The target is a GntR family transcriptional regulator from Bacillota, one of a widespread group of bacterial DNA-binding proteins. Its site for the binder is mostly helical, bordered by strands and loops, and mixes nonpolar side chains with polar and charged ones.

The target's sequence is: MFRINPASGKAIYEQIMEQVKEAAWKGYLKPGDALPSVRKLALSLSVTPNTVAKAYQLLEKEKVIITIRGKGAFLAENASQEVDKGKMQEIKTSLKEILSELRYEGYDEEKIASLIHEIYQDLEG

The binder is a 70-residue minibinder, which starts as: NSEEKAKEMAEALGALGDMIDLLISLINKLISAIRSGEASPFKVRRARNDVEIQPRTIEFFADEIEAEAQ

Modelled complex:
């Protein structure tokens, strides 16, 4: 089910998160299905337990999975809806990162708006 | 068998220790980013988020270890 491509340029925990989300979206994992334990998955993928646990905690933060003490991690009831919602949030986070760097470099809101307009002109080609 | 279970437990506890060491490293990175004043607000926020996530990661793994020990 899960595969890691070290050459992909994506962090390993991100690859794990994406594959869980894809499985939920495609229906390979159904609400209430158990995910592998952190230790078993880490062994299977030859990665550290921290890498897998981080992926699971970020998925829980996004409400794609739930964790139950003593029982493990499970696909959340509304996982597909949360995956769709999370895609837009990822876009917003990336935009905030870019805007934060521009503001740090001294760009005010007017300069940023002008840059966005310029970029839109380029995209219309 | 009890020898294999003891080895697996030792390895799991070692990994837990590594996660705690990582938390300490993340905290030091956050402190350094704040003190330097050279890191952008975005980079400071990312360092803070890393520090916030790691204790939950540790807690989840510790719960797994505890469950296996029962």
């Amino acid at each position: 089910m899960f595969r890691i491509n070290p050459a992909s340029g994506k962090a390993i925990y991100e690859q794990i998160m994406e594959q869980v989300k894809e499985a939920a979206w495609k229906g390979y994992l159904k609400p209430g299905d158990a995910l592998p334990s952190v230790r078993k998955l880490a062994l299977s993928l030859s990665v550290t337990p921290n890498t897998v646990a981080k992926a699971y905690q970020l998925l829980e933060k996004e409400k794609v999975i739930i964790t139950i003490r003593g029982k493990g991690a499970f696909l959340a009831e509304n996982a597909s809806q949360e995956v769709d919602k999370g895609k837009m949030q990822e876009i917003k986070t990336s935009l905030k990162e870019i805007l934060s760097e521009l503001r740090y470099e001294g760009y005010d809101e007017e300069k940023i708006a002008s840059l966005i307009h310029e970029i839109y002109q380029d995209l219309e080609g | 068998n009890s020898e294999e279970k003891a080895k697996e437990m030792a390895e799991a506890l070692g990994a837990l220790g590594d996660m705690i060491d990582l938390l300490i490293s993340l905290i030091n990175k956050l402190i350094s980013a704040i003190r330097s004043g050279e890191a952008s607000p975005f980079k400071v926020r990312r360092a803070r988020n890393d520090v916030e996530i790691q204790p939950r990661t540790i807690e989840f793994f510790a719960d797994e270890i505890e469950a296996e020990a029962q």

Both binder helices meet the target, as does the loop joining them. Each design makes substitutions in the parent, meaning the best design so far. All structures and binding outcomes here come from computation, and none has been measured.

What happens when the binder's second helix takes Phe42 to Tyr and Glu66 to Ala? The design comes out ahead in the prediction and becomes the parent. Phe42 rests against the target's Glu97 and Glu66 pairs with its Arg69, whereas neither replacement holds a lasting contact. The binder's Glu59 takes over the salt bridge to Arg69, and its Glu8 loses a backbone hydrogen bond to target Arg39. These contacts do not readily explain the gain.

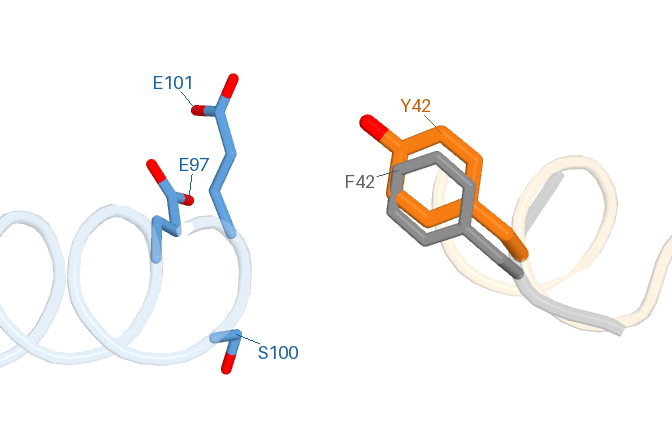
Phe42 to Tyr is shown with the old side chain in gray, the new one in orange, and target Glu97, Ser100 and Glu101 in blue. Only one of the repeated predictions is pictured each time, with dashes for its possible hydrogen bonds; the text goes by what most predictions agree on, which may be fewer bonds.

How does the binder fare with Tyr42 to Phe and Phe61 to Tyr? The predicted loss is large, and the parent stays. Phe61 lies against the target's Val38, Arg39 and Pro49, but the variant cannot be placed reliably. Since the starting design docks with Phe42, the likelier cause is the added hydroxyl at 61, which may be costly to bury.

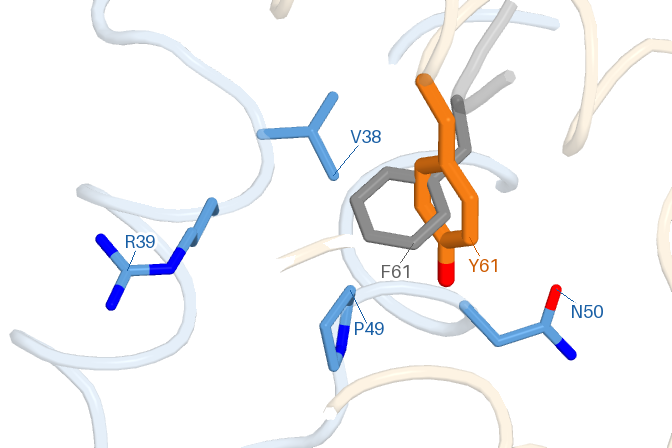
Phe61 to Tyr is shown among target Val38, Arg39, Pro49 and Asn50.

What about Thr57 to Val with Phe60 to Ile, a turn apart on the second helix? This design outperforms the parent in silico, and both substitutions carry forward. Val57 keeps threonine's contacts with target Ala53 and Lys54 and adds Gln57. Ile60 meets only that glutamine, where phenylalanine reaches the target's Val38, Tyr56, Thr67, Gly72 and Ala73. Trading a hydroxyl for a methyl at 57 may suit the nonpolar atoms nearby, though neither substitution is tested alone.

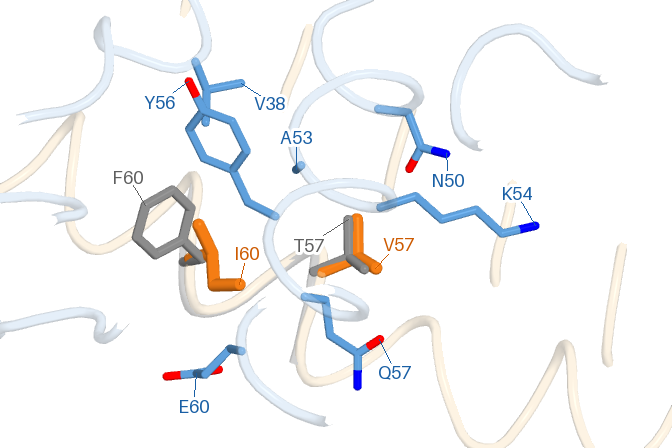
Phe60 to Ile and Thr57 to Val appear with target residues including Val38, Ala53, Lys54, Tyr56 and Gln57.

What follows from Ile60 to Val and Glu64 to Asp, each shorter by a carbon? The design falls far behind in the prediction and is dropped. Val60 still meets target Gln57 and adds Ala53. Asp64, like glutamate, sits against the target's Ser37 and Val38 and hydrogen bonds to the backbone of Val38 and Arg39, while binder Glu68 gains a bond to Ser37. The contacts give no clear cause, although shorter side chains might hold them only with strain.

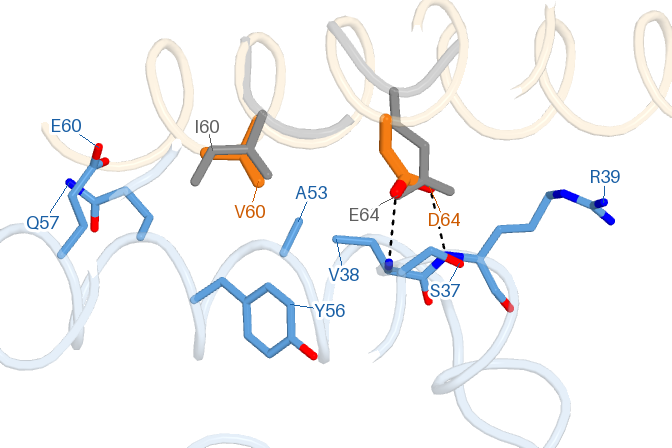
Glu64 to Asp and Ile60 to Val appear near target Ser37, Val38, Arg39, Ala53 and Gln57, with the parent overlaid on the new pose.

Where do Arg56 to Ala and Asp63 to Gln leave the binder? It is about level in the prediction, so the parent is retained. Ala56 still touches target Gln57 but lacks arginine's salt bridge to target Glu60. Gln63 stays against target Arg69 without the charge pairing, and binder Ile60 picks up target Tyr56. Both salt bridges seem dispensable, perhaps because water competes for such charges.

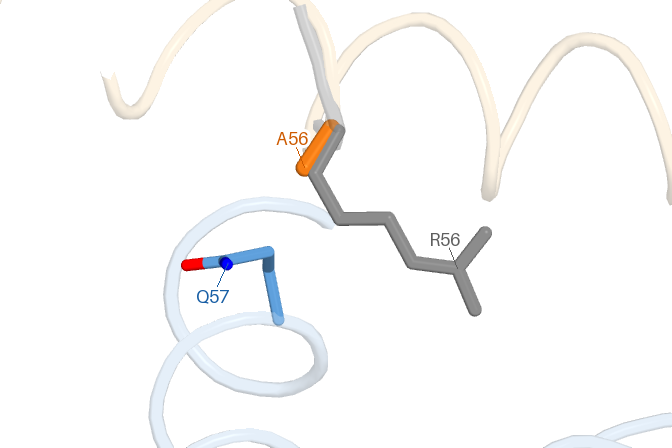
Arg56 to Ala is shown beside target Gln57, with the parent overlaid on the new pose.

What is the effect of Leu22 to His in the first helix and Gln54 to Phe in the second? The design underperforms badly in silico and is set aside. Either residue at 22 only grazes target Asn50. Gln54 hydrogen bonds to that asparagine, whereas phenylalanine can merely lean on it. Covering an amide while removing its partner is a plausible cost, but a polar histidine could also disturb the binder's own packing.

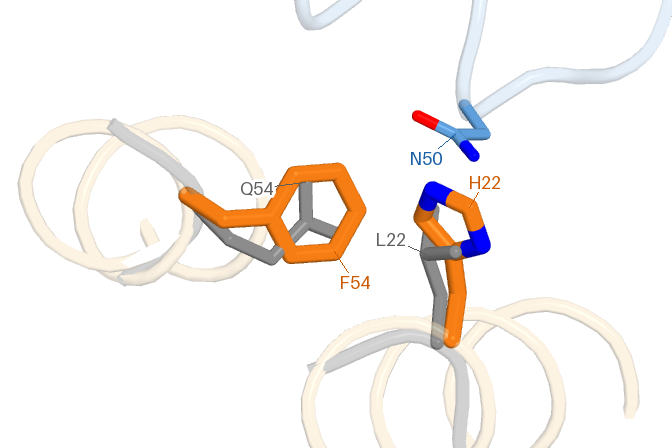
Gln54 to Phe and Leu22 to His appear with target Asn50, the parent superimposed on the new pose.

How do Ala12 to Asp and Ile60 to Trp compare with the parent? They bring a predicted loss and are not kept. In the first helix, Asp12 turns a glancing contact with target Arg39 into a salt bridge. Trp60 spreads beyond the target's Gln57 to its Tyr56, Glu60, Ile65 and Ala73. However, binder Arg56 loses its bridge to target Glu60, and binder Phe61 leaves Arg39. The bulky indole or the new charge pair may be displacing useful neighbors.

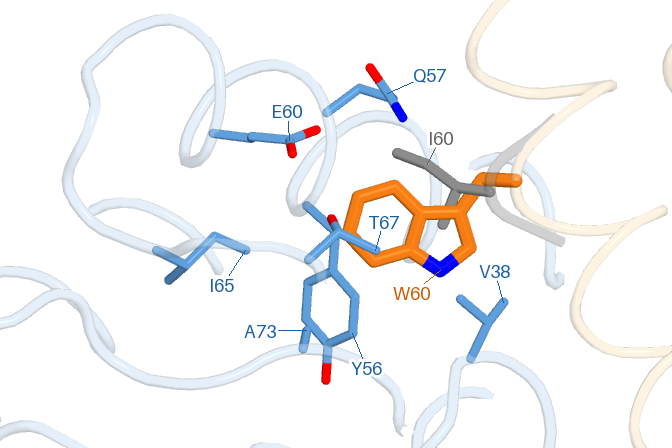
Ile60 to Trp is shown with target residues including Tyr56, Gln57, Glu60, Ile65 and Ala73.

What comes of Met19 to Gln together with Glu64 to Leu? A large predicted loss leaves the parent in place. Met19, in the first helix, lies over target Pro49 and Asn50, while Glu64 accepts hydrogen bonds from the target backbone at Val38 and Arg39. The variant finds no dependable binding position. Leucine cannot accept those bonds and glutamine is more polar than methionine, so either could be responsible.

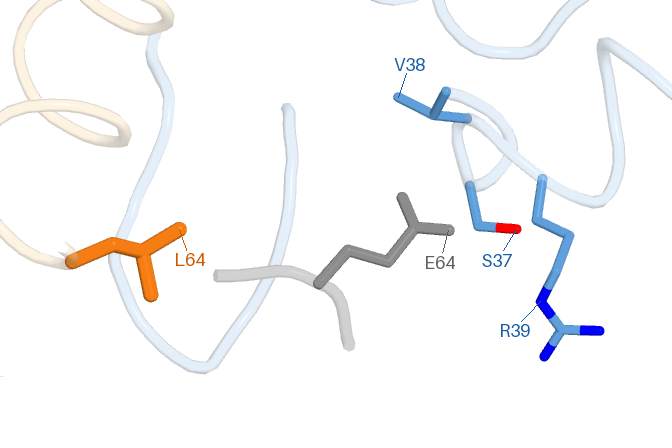
Glu64 to Leu appears by target Ser37, Val38 and Arg39, with the variant placed on the parent's pose.

What do Ala10 to Glu and Asp63 to Arg do? The design comes out behind in the prediction and goes no further. Position 10, in the first helix, has no lasting target contact in either form. Arg63 only brushes target Arg69, where aspartate forms a salt bridge, and binder Ala67 loses touch with target Gly70. Repulsion between the arginines is a reasonable reading, since neutral Gln63 appears tolerated.

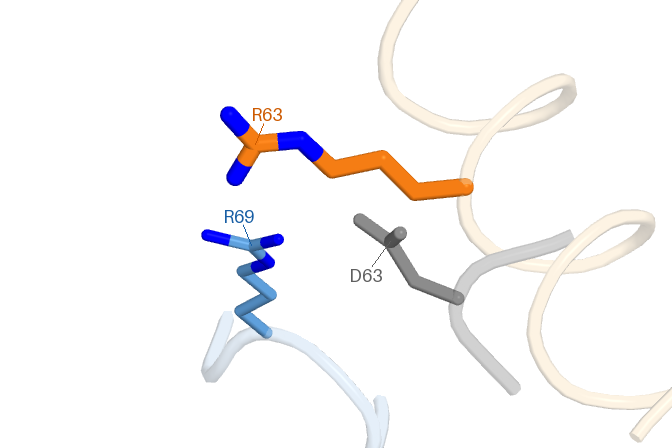
Asp63 to Arg is shown next to target Arg69.

How does a design with Arg56 to Gln and Ala67 to Leu perform? It underperforms in silico, and the parent stands. Gln56 gives up the salt bridge to target Glu60 and hydrogen bonds to target Gln57, while binder Ile60 gains target Tyr56. Leu67, near the end of the second helix, extends alanine's contact with target Gly70 to Lys71. Because the bridge is also absent from the level Ala56 design, leucine's bulk against this loop may be the problem.

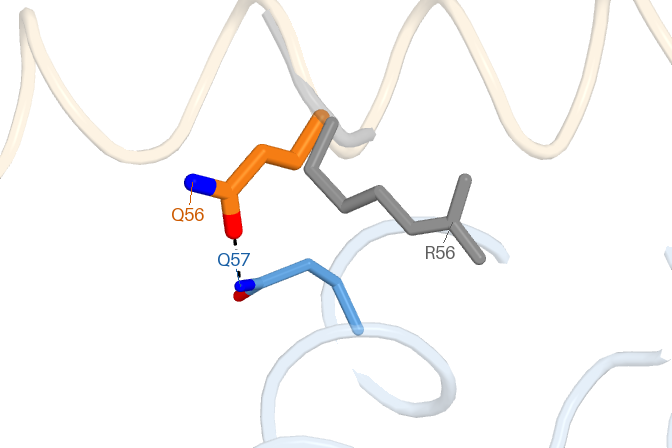
Arg56 to Gln appears with target Gln57, the parent superimposed on the new pose.

What if the substitutions are Asp21 to Asn and Ile58 to Val, one in each helix? The prediction is essentially unchanged, and neither is adopted. These positions make no persistent contact with the target before or after, so conservative replacements probably leave the interface as it is.

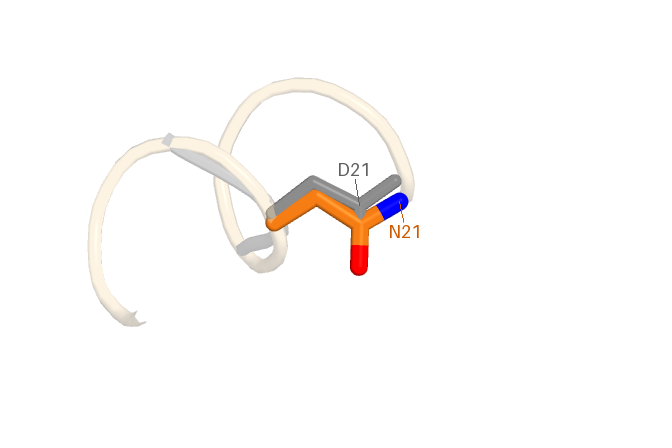
Asp21 to Asn is shown with the parent overlaid on the new pose and no target residue near enough to draw.

What results from Met19 to His and Phe61 to Trp? The design lands far behind in the prediction and is discarded. In the parent both positions touch target Pro49, with Met19 also on Asn50 and Phe61 on Val38 and Arg39. The variant's placement is too uncertain to read contacts from. A polar ring may be a poor substitute for flexible methionine, or the two new rings may crowd each other.

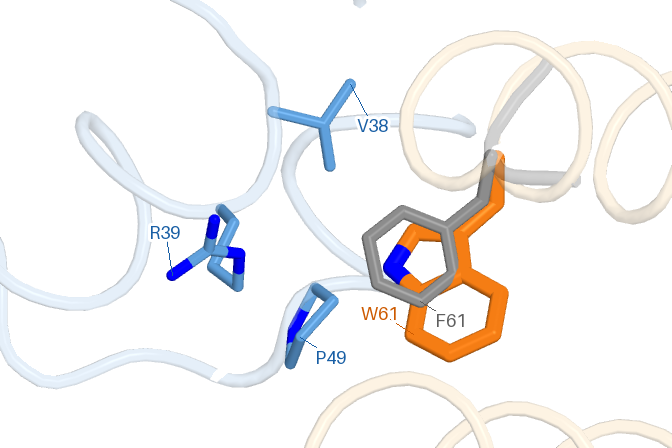
Phe61 to Trp appears with target Val38, Arg39 and Pro49, the variant placed on the parent's pose.

How does the binder respond to Met19 to Glu and Glu64 to Arg? It suffers a large predicted loss, so the parent continues. No trustworthy arrangement of the complex emerges. Glu19 would bring a charge to target Pro49, and Arg64 would offer hydrogen bond donors to the target's Val38 and Arg39 backbone amides, which need an acceptor. Either mismatch could account for the result.

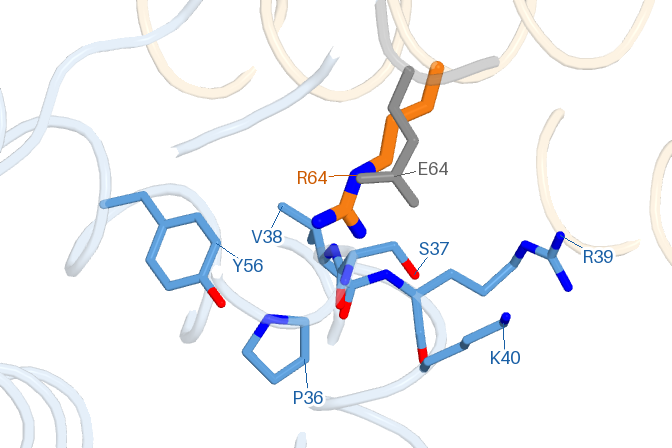
Glu64 to Arg is shown near target Ser37, Val38, Arg39 and Lys40, with the variant set on the parent's pose.

What happens with Met19 to Phe and Val57 to Thr? The pair underperforms by a wide margin in silico and is rejected. Phe19 keeps target Pro49 and Asn50 and adds Ala53, while Thr57 loses target Gln57. Binder Glu8 and Ala15 part from the target's Arg39 and Pro49, respectively, as binder Ala12, Glu38 and Tyr42 gain its Arg39, Tyr104 and Glu101. The rigid ring may shift the binder, though giving up valine could also contribute.

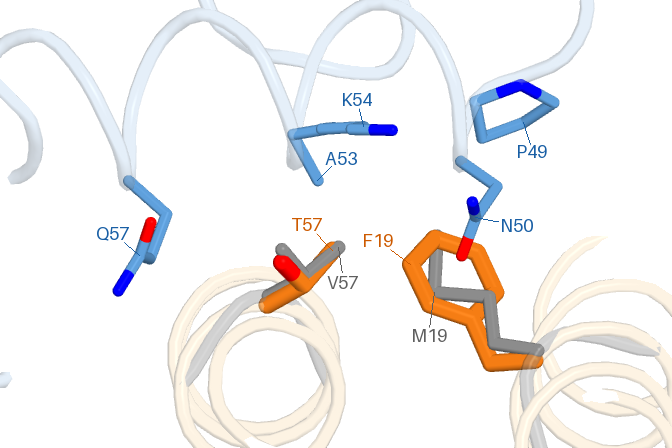
Val57 to Thr and Met19 to Phe appear with target Pro49, Asn50, Ala53, Lys54 and Gln57, the parent overlaid on the new pose.

Where does the design stand with Glu59 to Trp and Asp63 to Phe? It comes out far behind in the prediction and is not carried on. Both of the parent's acids form salt bridges with target Arg69, and the aromatic variant cannot be docked with confidence. As Asp63 seems replaceable by glutamine, the cause may be the loss of Glu59, the loss of both charges, or the added bulk.

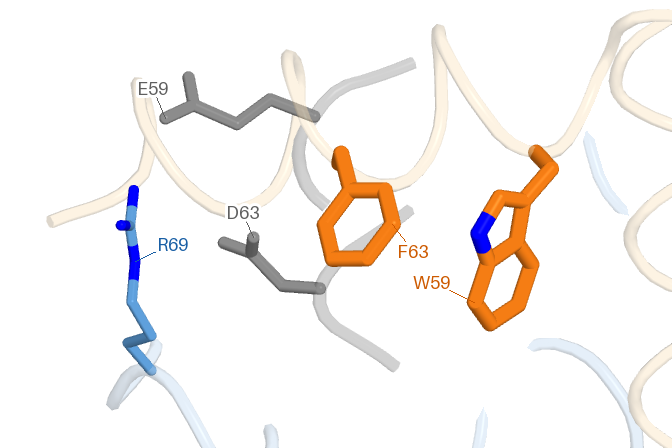
Glu59 to Trp and Asp63 to Phe are shown by target Arg69, with the variant set on the parent's pose.

What about Met19 to Ile and Arg56 to Lys? The predicted loss is large, and the parent remains. With no reliable pose, the fate of the contacts with target Pro49, Asn50, Gln57 and Glu60 is unknown. Lysine keeps the charge at a position that tolerates even alanine, so suspicion falls on isoleucine, which branches near the backbone and lacks methionine's reach.

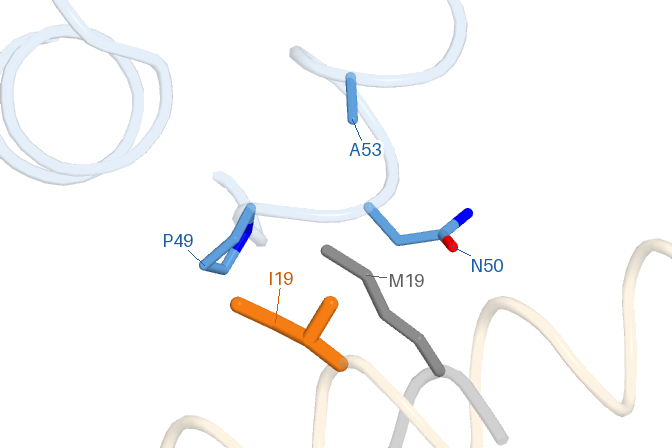
Met19 to Ile appears with target Pro49, Asn50 and Ala53, the variant placed on the parent's pose.

How do Arg56 to Asn and Ala67 to Asn fare? They roughly tie with the parent in silico and are not taken up. Asn56 stays against target Gln57 without the bridge to Glu60. Asn67 keeps its contact with target Gly70 and, along with binder Asp63, gains a hydrogen bond to that residue's backbone. Binder Ile60 adds target Tyr56 and Thr67. A small polar residue at 67 may suit this loop better than leucine does.

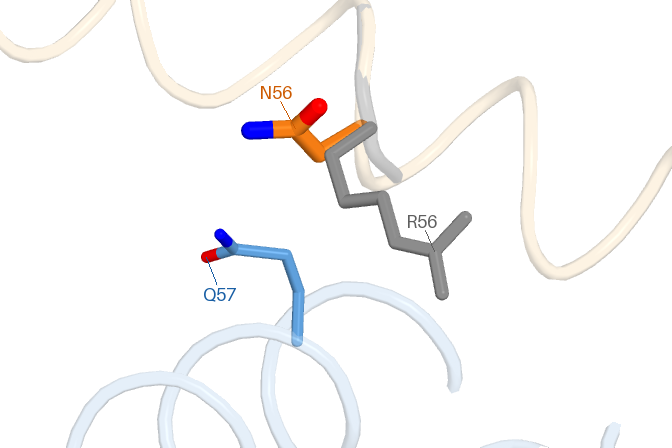
Arg56 to Asn is shown beside target Gln57, with the parent overlaid on the new pose.

What is the outcome of Glu8 to Phe with Phe61 to Trp? The design is about even in the prediction, and the parent is kept. In the first helix, Phe8 replaces a salt bridge to target Arg39 with packing. Trp61 meets the target's Val38, Arg39 and Pro49 as phenylalanine does, and binder Val57 gains target Asn50. Tryptophan can apparently fit, which points to His19 in the earlier Trp61 design, unless Phe8 compensates here.

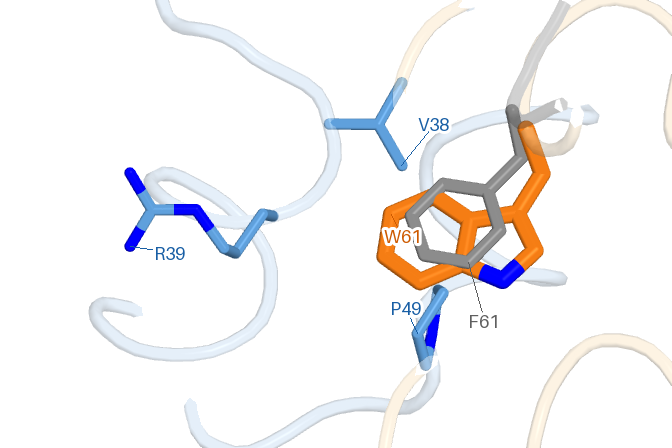
Phe61 to Trp is shown against target Val38, Arg39 and Pro49.

What do Glu38 to Lys, in the binder's loop, and Ile60 to Phe produce? They give a predicted gain, and both are kept. Lys38 makes a backbone hydrogen bond with target Tyr104, where the parent's glutamate has no stable contact. Phe60 extends from the target's Gln57 to its Val38, Tyr56, Thr67 and Gly72. Binder Ala12 settles against target Arg39, and binder Asp63 bonds to the backbone of target Gly70. The ring probably fills this patch more fully than isoleucine, which would suggest that Val57 drives the earlier gain, but its share cannot be separated from that of Lys38.

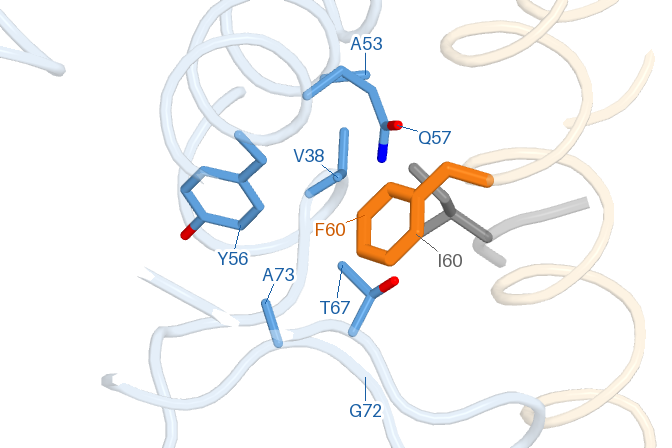
Ile60 to Phe appears with target residues including Val38, Tyr56, Gln57, Thr67 and Gly72.

This last design is the best overall, far ahead of the start in the prediction and with a confidently modelled interface. Its net substitutions are Glu38 to Lys, Phe42 to Tyr, Thr57 to Val and Glu66 to Ala.

Its sequence is: NSEEKAKEMAEALGALGDMIDLLISLINKLISAIRSGKASPYKVRRARNDVEIQPRVIEFFADEIAAEAQ

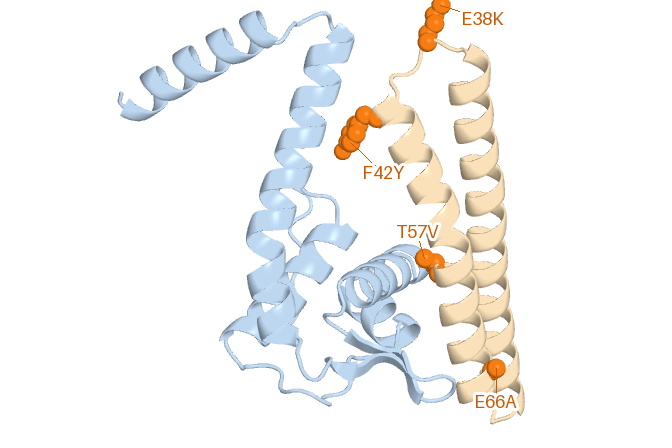
The final complex shows the target in pale blue and the binder in pale orange, with side chains that differ from the start as orange spheres.

So what does this target want from a binder? Allowing for the pairing of every substitution, the predictions favor a nonpolar center: Met19 over the target's Pro49 and Asn50, Val57 against its Ala53 and Lys54, Phe60 by its Val38 and Tyr56, and phenylalanine, or possibly tryptophan, at 61. Around that center they favor matched polar groups, with Gln54 for target Asn50, a full-length Glu64 for the target backbone at Val38 and Arg39, and an acid such as Glu59 near target Arg69. Binder positions 56, 63 and 67 look more forgiving, and Lys38, Tyr42 and Ala66 accompany gains without being individually established.

The predictions disfavor every design that replaces Met19 or Glu64. They also argue against tyrosine at 61, phenylalanine at 54, and positive charge or bulky nonpolar groups facing the target's Arg69 loop. Throughout, they seem to reward fitting shape and chemistry more than simply touching more of the target.